# Side-chain swaps in a minibinder against a bacterial DUF2442 protein

The binder covered an exposed strand edge of a bacterial DUF2442 domain-containing protein, together with an adjoining hydrophobic patch, several acidic side chains and a tryptophan near the target's N terminus.

Target sequence: MVAWKVESLRPLPGYRLEVTFADGLRGIVDLSDVPHVGVFASWADPAYFERVTVNPVTKTACWPNGEDVAPDAMYDEVKQRQASAA

Starting minibinder, 77 residues: PDRVEVESRLEPVGEKWSAARVVLRIELDGERREVEWGQNQLMRGVRSVEEARERTLRRIFELYPELKEAYEAIRRQ

Backbone model:
């Protein structure tokens, strides 16, 4: 089993994602510090950000214009947050 | 003919992020396989195209171990 595969996503206000991974890990990924420039200029429209889906080939968050997020990094961020909250 | 190609590119997005594109193309025994990992894969703190390529290939090979076997077989030719 590849733990960092994304099973489901829910976009949240403030350019955040609630992510559930294949091993059951669930948490919040914060993308609010991505500048809305260049290839990410479409993110200036919050409605566009809400169009995130799981890419069936890469098993991660992706957007219609080809943006995606490294899923192992999202997994590590969520796992680190849970450890820090103890 | 058998072959493998890895296309990779990286562009900065602000100070902390990069956008990477990595495409693995394999042709083995007349069969083509291609995995494109995002046109603009967002990666925090990745400083070089080589790092983006290596991390992306590792992920591809975790998801698709048969592609790792094909990749290695061609490189030994």
């Amino acid at each position: 089993m590849v733990a960092w595969k994304v099973e489901s996503l829910r976009p949240l206000p403030g350019y955040r994602l609630e992510v559930t991974f294949a091993d059951g890990l669930r948490g919040i990924v914060d993308l609010s510090d991505v500048p809305h420039v260049g290839v990410f200029a479409s993110w200036a429209d919050p409605a566009y950000f809400e169009r995130v889906t799981v890419n069936p080939v890469t098993k991660t968050a992706c957007w219609p214009n080809g943006e995606d997020v490294a899923p192992d990094a999202m997994y590590d961020e969520v796992k680190q947050r849970q450890a820090s909250a103890a | 003919p058998d072959r493998v190609e890895v296309e990779s590119r990286l562009e900065p997005v602000g100070e902390k992020w990069s956008a990477a594109r990595v495409v693995l193309r394999i042709e083995l025994d007349g069969e083509r396989r291609e995995v494109e990992w995002g046109q603009n894969q967002l990666m925090r703190g990745v400083r070089s195209v080589e790092e983006a390529r290596e991390r992306t290939l590792r992920r591809i090979f975790e998801l698709y171990p048969e592609l790792k076997e094909a990749y290695e077989a061609i490189r030994r030719q």

All structures were generated by a model, and every effect on binding was predicted from them rather than measured. Each mutant was compared with the parent sequence, meaning the best design up to that point.

## The paired strand and its surroundings

The first mutant combined Leu42Thr and Glu62Tyr. Binder Leu42, on the strand that paired with the target, rested against target Val34, Phe40 and Val69, while Glu62, on the binder's helix, hydrogen-bonded to target Trp4. The mutant ranked lower. Thr42 kept its backbone pairing but lost Val34 and Val69, and Tyr62 touched target Val2 and Trp4 without the hydrogen bond. Either loss could have been responsible.

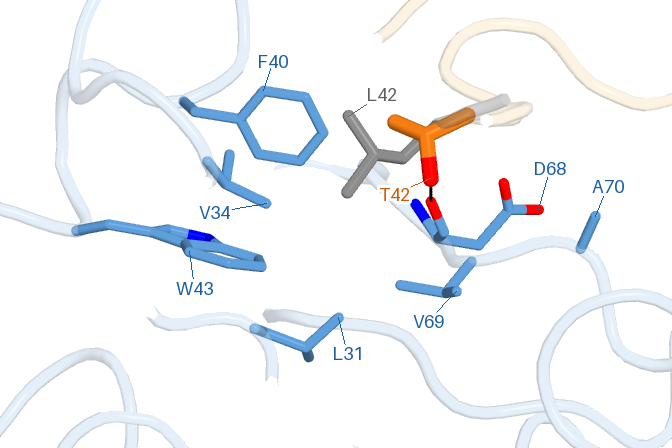
Leu42Thr among target residues including Val34, Phe40 and Val69, with the old side chain in gray, the new one in orange and the target's residues in blue. Only one of the repeated predictions is pictured each time, with dashes for its possible hydrogen bonds; some don't hold up in repeat predictions, and the text doesn't count them.

Trp17Tyr and Arg59Asn came next. Binder Trp17, on the second strand, hydrogen-bonded to target Asp33 and touched Val34; the helical Arg59 lay along target Trp4, Ala70 and Pro71 and formed a salt bridge with Asp72. Predicted affinity increased, and both swaps were carried forward. Tyr17 reproduced the tryptophan's contacts, while Asn59 touched Trp4 and hydrogen-bonded to Asp72. A compact polar residue may have suited that site, although this pair alone could not assign the credit.

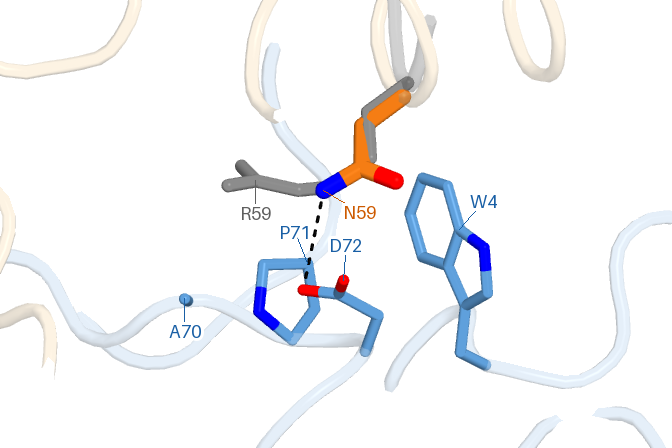
Arg59Asn beside target Trp4, Ala70, Pro71 and Asp72.

Glu15Pro changed a binder loop residue that had no persistent contact with the target. It outperformed the parent sequence in silico and was retained. Pro15 also stayed clear of the target, but binder Gln41 gained a hydrogen bond to target Asp68 and contact with Val69. Proline may have stiffened the loop in a useful shape, since no direct contact explained the gain.

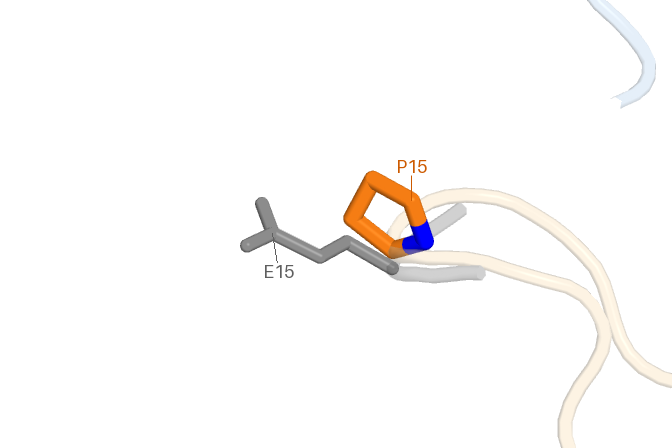
Glu15Pro, with no target residue near enough to be drawn.

Asn40Arg altered a strand residue that touched target Val39 and made backbone hydrogen bonds to Gly66 and Asp68. Predicted affinity decreased. Arg40 preserved these interactions and also reached target Asn65 and Glu67, but neighbouring binder Gln41 lost its Asp68 hydrogen bond and Val69 contact. The added reach perhaps did not repay the cost of confining a long, flexible side chain.

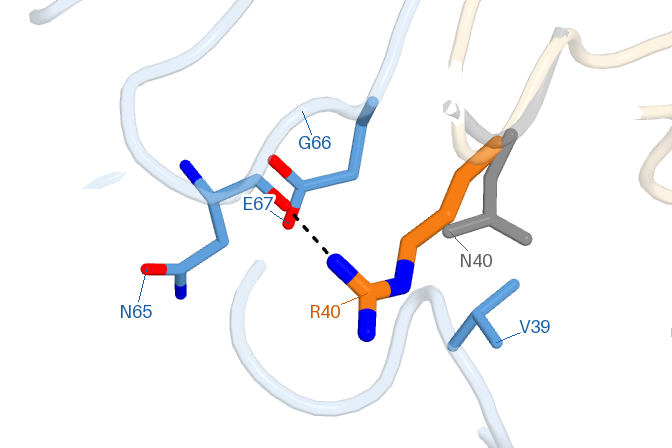
Asn40Arg with target Val39, Asn65, Gly66 and Glu67.

## The helix, its following loop and the strand edge

Asn59Gln was paired with Tyr64His. In the parent sequence, Asn59 spanned target Trp4 and Asp72, and Tyr64, in the loop after the helix, hydrogen-bonded to the backbone of target Val57. The pair underperformed in silico. Gln59 touched target Trp4 and Pro71 but no longer bonded to Asp72, and His64 made no lasting contact. Both original hydrogen bonds probably depended on side-chain length, though their contributions were not separated.

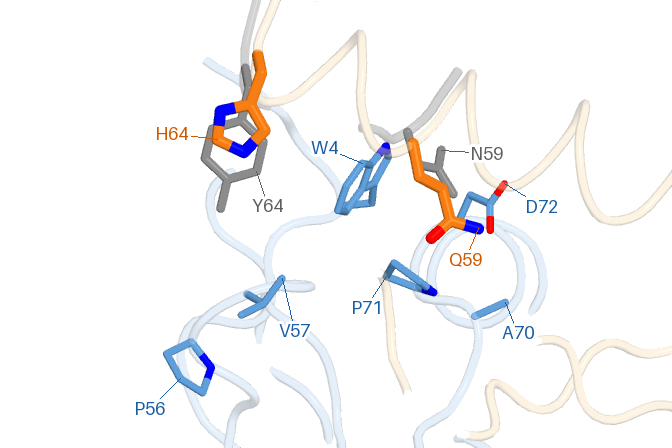
Asn59Gln and Tyr64His near target Trp4, Val57, Pro71 and Asp72.

Gln41Ile replaced a strand residue that hydrogen-bonded to target Asp68 and lay against Val69 and Ala70. This mutant ranked below the parent sequence. Ile41 retained only the Ala70 contact, suggesting that a polar amide suited the neighbouring acidic group better than a branched hydrocarbon did.

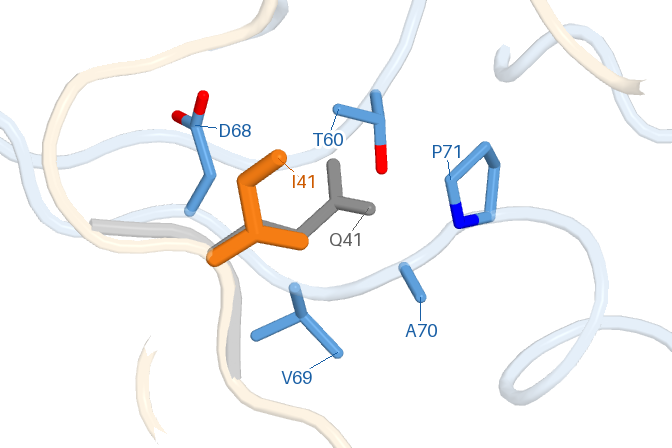
Gln41Ile with target Thr60, Asp68, Val69, Ala70 and Pro71.

Asn40Gln and Asn59Ile together changed the binder's strand residue beside target Val39 and its helix residue at target Trp4 and Asp72. Predicted affinity fell sharply. Gln40 kept the backbone pairing and added target Glu67, whereas Ile59 touched Trp4 and Asp72 without a hydrogen bond. Binder Trp37 also lost contact with Trp4. Placing a nonpolar group against a carboxylate was a plausible cost, but Gln40 may have shared the blame.

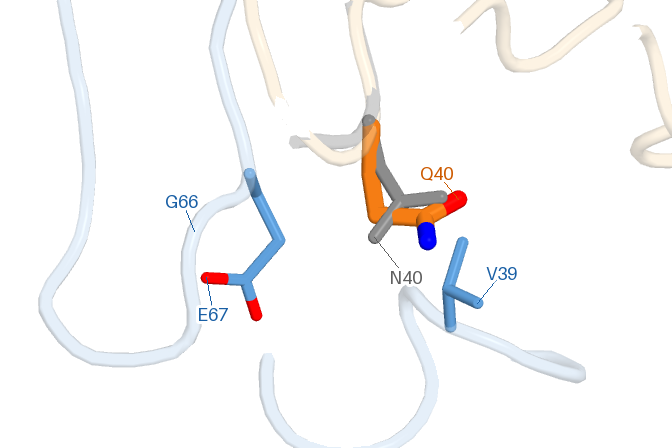
Asn40Gln beside target Val39, Gly66 and Glu67.

Another mutant carried Asn40Leu and Tyr64Ile, replacing the asparagine next to target Val39 and the tyrosine bonded to target Val57. It ranked far lower. Leu40 stayed paired and touched target Val39, Gly66 and Glu67, while Ile64 found no regular partner. The missing tyrosine hydroxyl, a hydrophobic group beside Glu67, or both could have accounted for the drop.

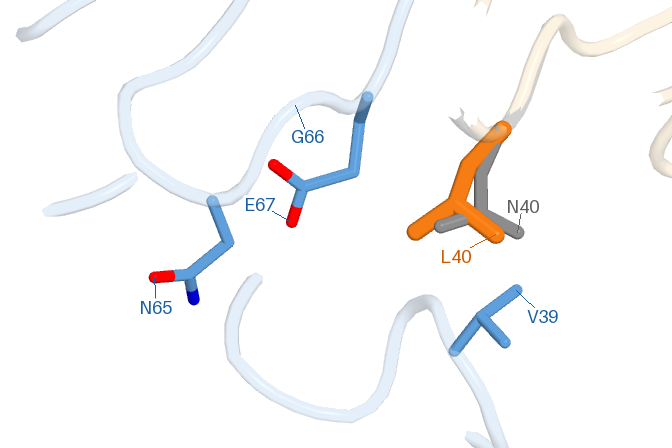
Asn40Leu with target Val39, Asn65, Gly66 and Glu67.

## Around the target's Asp33 loop

Tyr17Val removed the binder ring that hydrogen-bonded to target Asp33 and leaned on Val34. The swap underperformed in silico. Val17 lost both partners and met target Pro35, which binder Val13 no longer touched. Valine was probably too short for the original site and had no side-chain donor to offer Asp33.

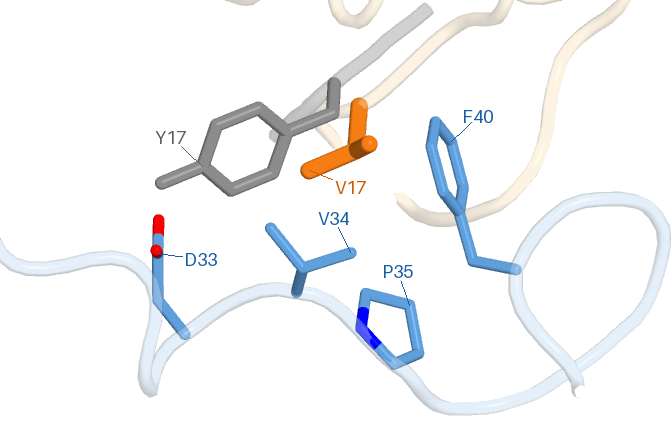
Tyr17Val near target Asp33, Val34, Pro35 and Phe40.

Lys16Arg exchanged the binder loop lysine that formed a salt bridge with target Asp33. Predicted affinity was essentially unchanged, and the parent sequence kept its lysine. Arg16 did not engage the target consistently, which suggested that this salt bridge contributed little.

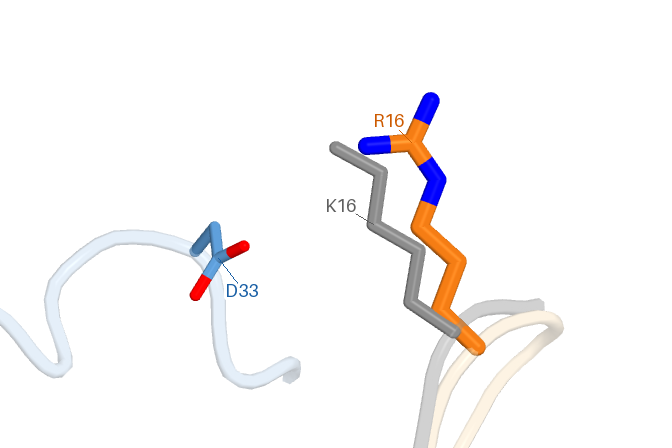
Lys16Arg and target Asp33.

Gly14Val added a side chain where the binder loop had only grazed target Pro35 and Val37. A large decrease in predicted affinity followed. Val14 took over the Pro35 contact from binder Val13, and binder Gln41 lost its hydrogen bond to target Asp68 and its contact with Val69. The loop may have needed glycine's small size or backbone freedom.

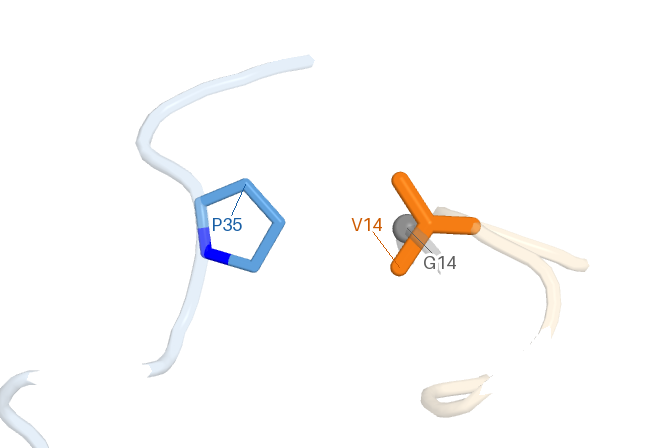
Gly14Val next to target Pro35.

Tyr17Trp restored the starting residue at the position facing target Asp33 and Val34. The mutant ranked about level with the parent sequence, so Tyr17 stayed. Trp17 held the same contacts, including the hydrogen bond, and added target Leu31. Either aromatic donor seemed adequate, which pointed to Arg59Asn as the likely source of the earlier joint gain.

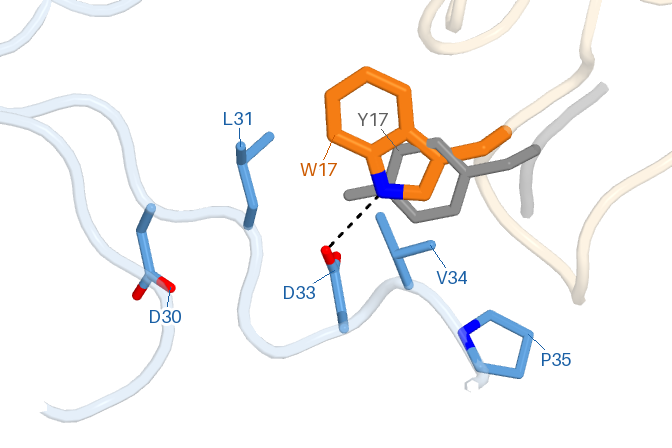
Tyr17Trp with target Asp30, Leu31, Asp33, Val34 and Pro35.

## The interface rim and the paired strand

Glu11Arg was combined with Tyr64Pro. Glu11, on the binder's first strand, made only glancing contact with target Val39, and Tyr64 bonded to the target's Val57 backbone. This mutant underperformed by a wide margin in silico. Neither new residue maintained contact with the target, and target Trp4 lost its contact with binder Trp37 and its hydrogen bond to Glu62, although it gained one to Asn59. Proline may have disturbed the helix end as well as removing the Val57 bond, but an effect of Arg11 could not be excluded.

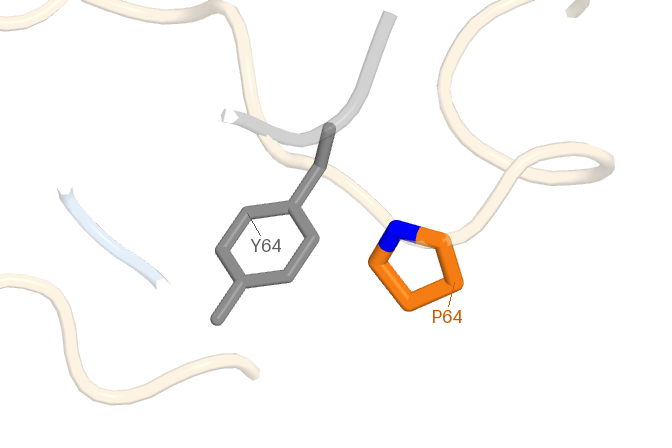
Tyr64Pro, with the old binder superimposed on the new pose and no target residue close enough to appear.

Arg44Pro replaced a residue further along the paired strand that formed a salt bridge with target Asp33. The mutant ranked higher and became the parent sequence. Pro44 gave up the salt bridge and settled against target Ala73. That small nonpolar contact, or a more restrained backbone, may have outweighed the lost charge pair.

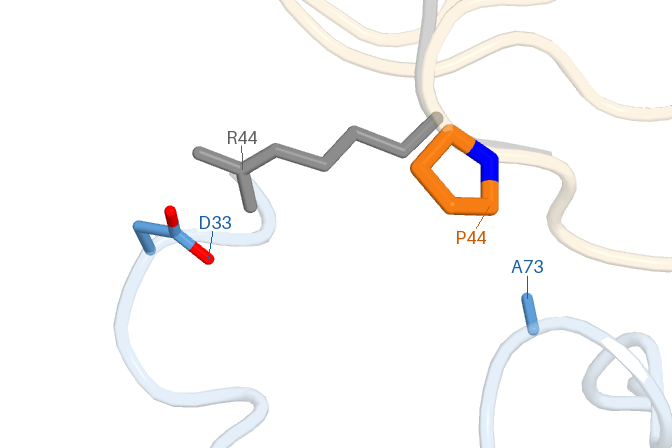
Arg44Pro with target Asp33 and Ala73.

Asn40Arg was then tested in the Pro44 background, where Asn40 still touched target Val39 and paired with Gly66 and Asp68. Again, predicted affinity decreased. Arg40 added packing against target Gly66 and Glu67, and this time nothing was lost elsewhere, so the contacts did not explain the penalty.

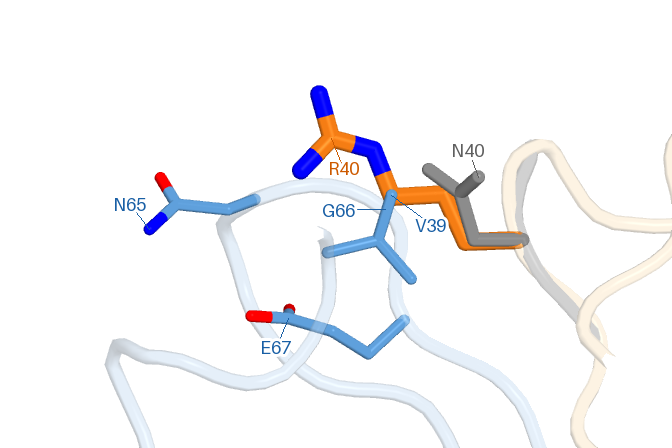
Asn40Arg alongside target Val39, Asn65, Gly66 and Glu67.

Leu42Val shortened the binder side chain seated among target Val34, Phe40 and Val69. It ranked lower than the parent sequence. Val42 kept its backbone bonds but reached only Phe40 in that patch, and binder Tyr17 lost its hydrogen bond to target Asp33. Threonine had lost the same hydrophobic partners, suggesting that leucine's length was needed to fill the site.

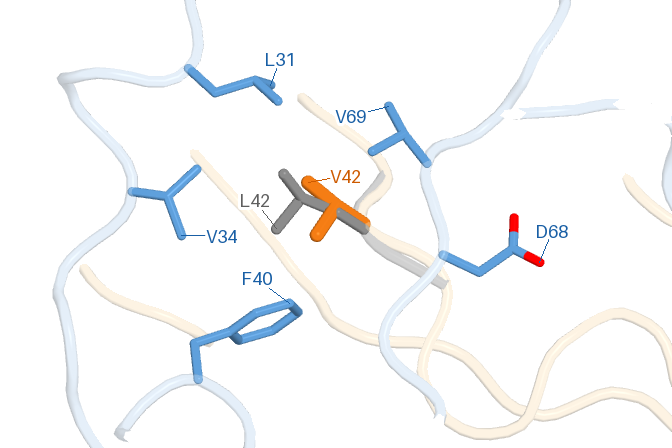
Leu42Val among target Leu31, Val34, Phe40, Asp68 and Val69.

## The whole interface

The best design carried Glu15Pro, Trp17Tyr, Arg44Pro and Arg59Asn. It ranked far higher than the starting design, and its interface was predicted with confidence.

Final sequence: PDRVEVESRLEPVGPKYSAARVVLRIELDGERREVEWGQNQLMPGVRSVEEARERTLRNIFELYPELKEAYEAIRRQ

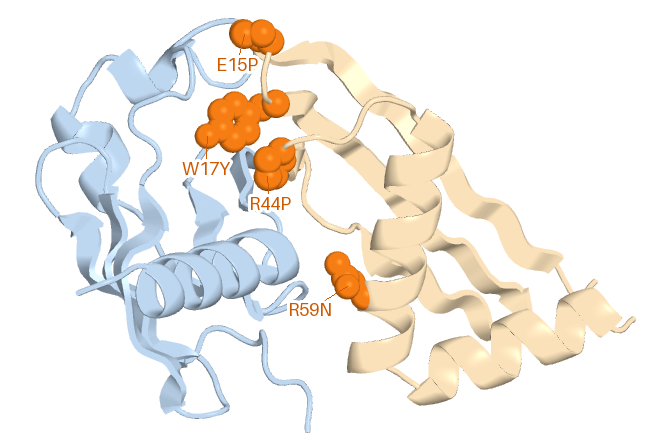
The final complex, with the target in pale blue, the binder in pale orange and side chains that differ from the start as orange spheres.

The predictions favored a binder strand paired with the backbone of target Gly66, Asp68 and Ala70, carrying a compact asparagine at position 40, a polar glutamine at 41 and a leucine at 42 to fill the hydrophobic patch. To one side, they favored an aromatic hydrogen-bond donor at binder position 17, facing target Asp33 and Val34. To the other, binder Trp37, Glu62 and Leu63 surrounded target Trp4, and the preferred designs had Asn59 bonded to target Asp72 and Tyr64 to target Val57, although the evidence at positions 59 and 64 came from paired swaps.

Backbone shape also appeared to matter, with glycine favored at binder position 14 and proline at 15 and 44, whereas either salt bridge to target Asp33 could be given up. The predictions argued against short, branched residues at binder positions 17 and 42, valine at 14, isoleucine at 41 and larger residues at 40, even when those added contacts.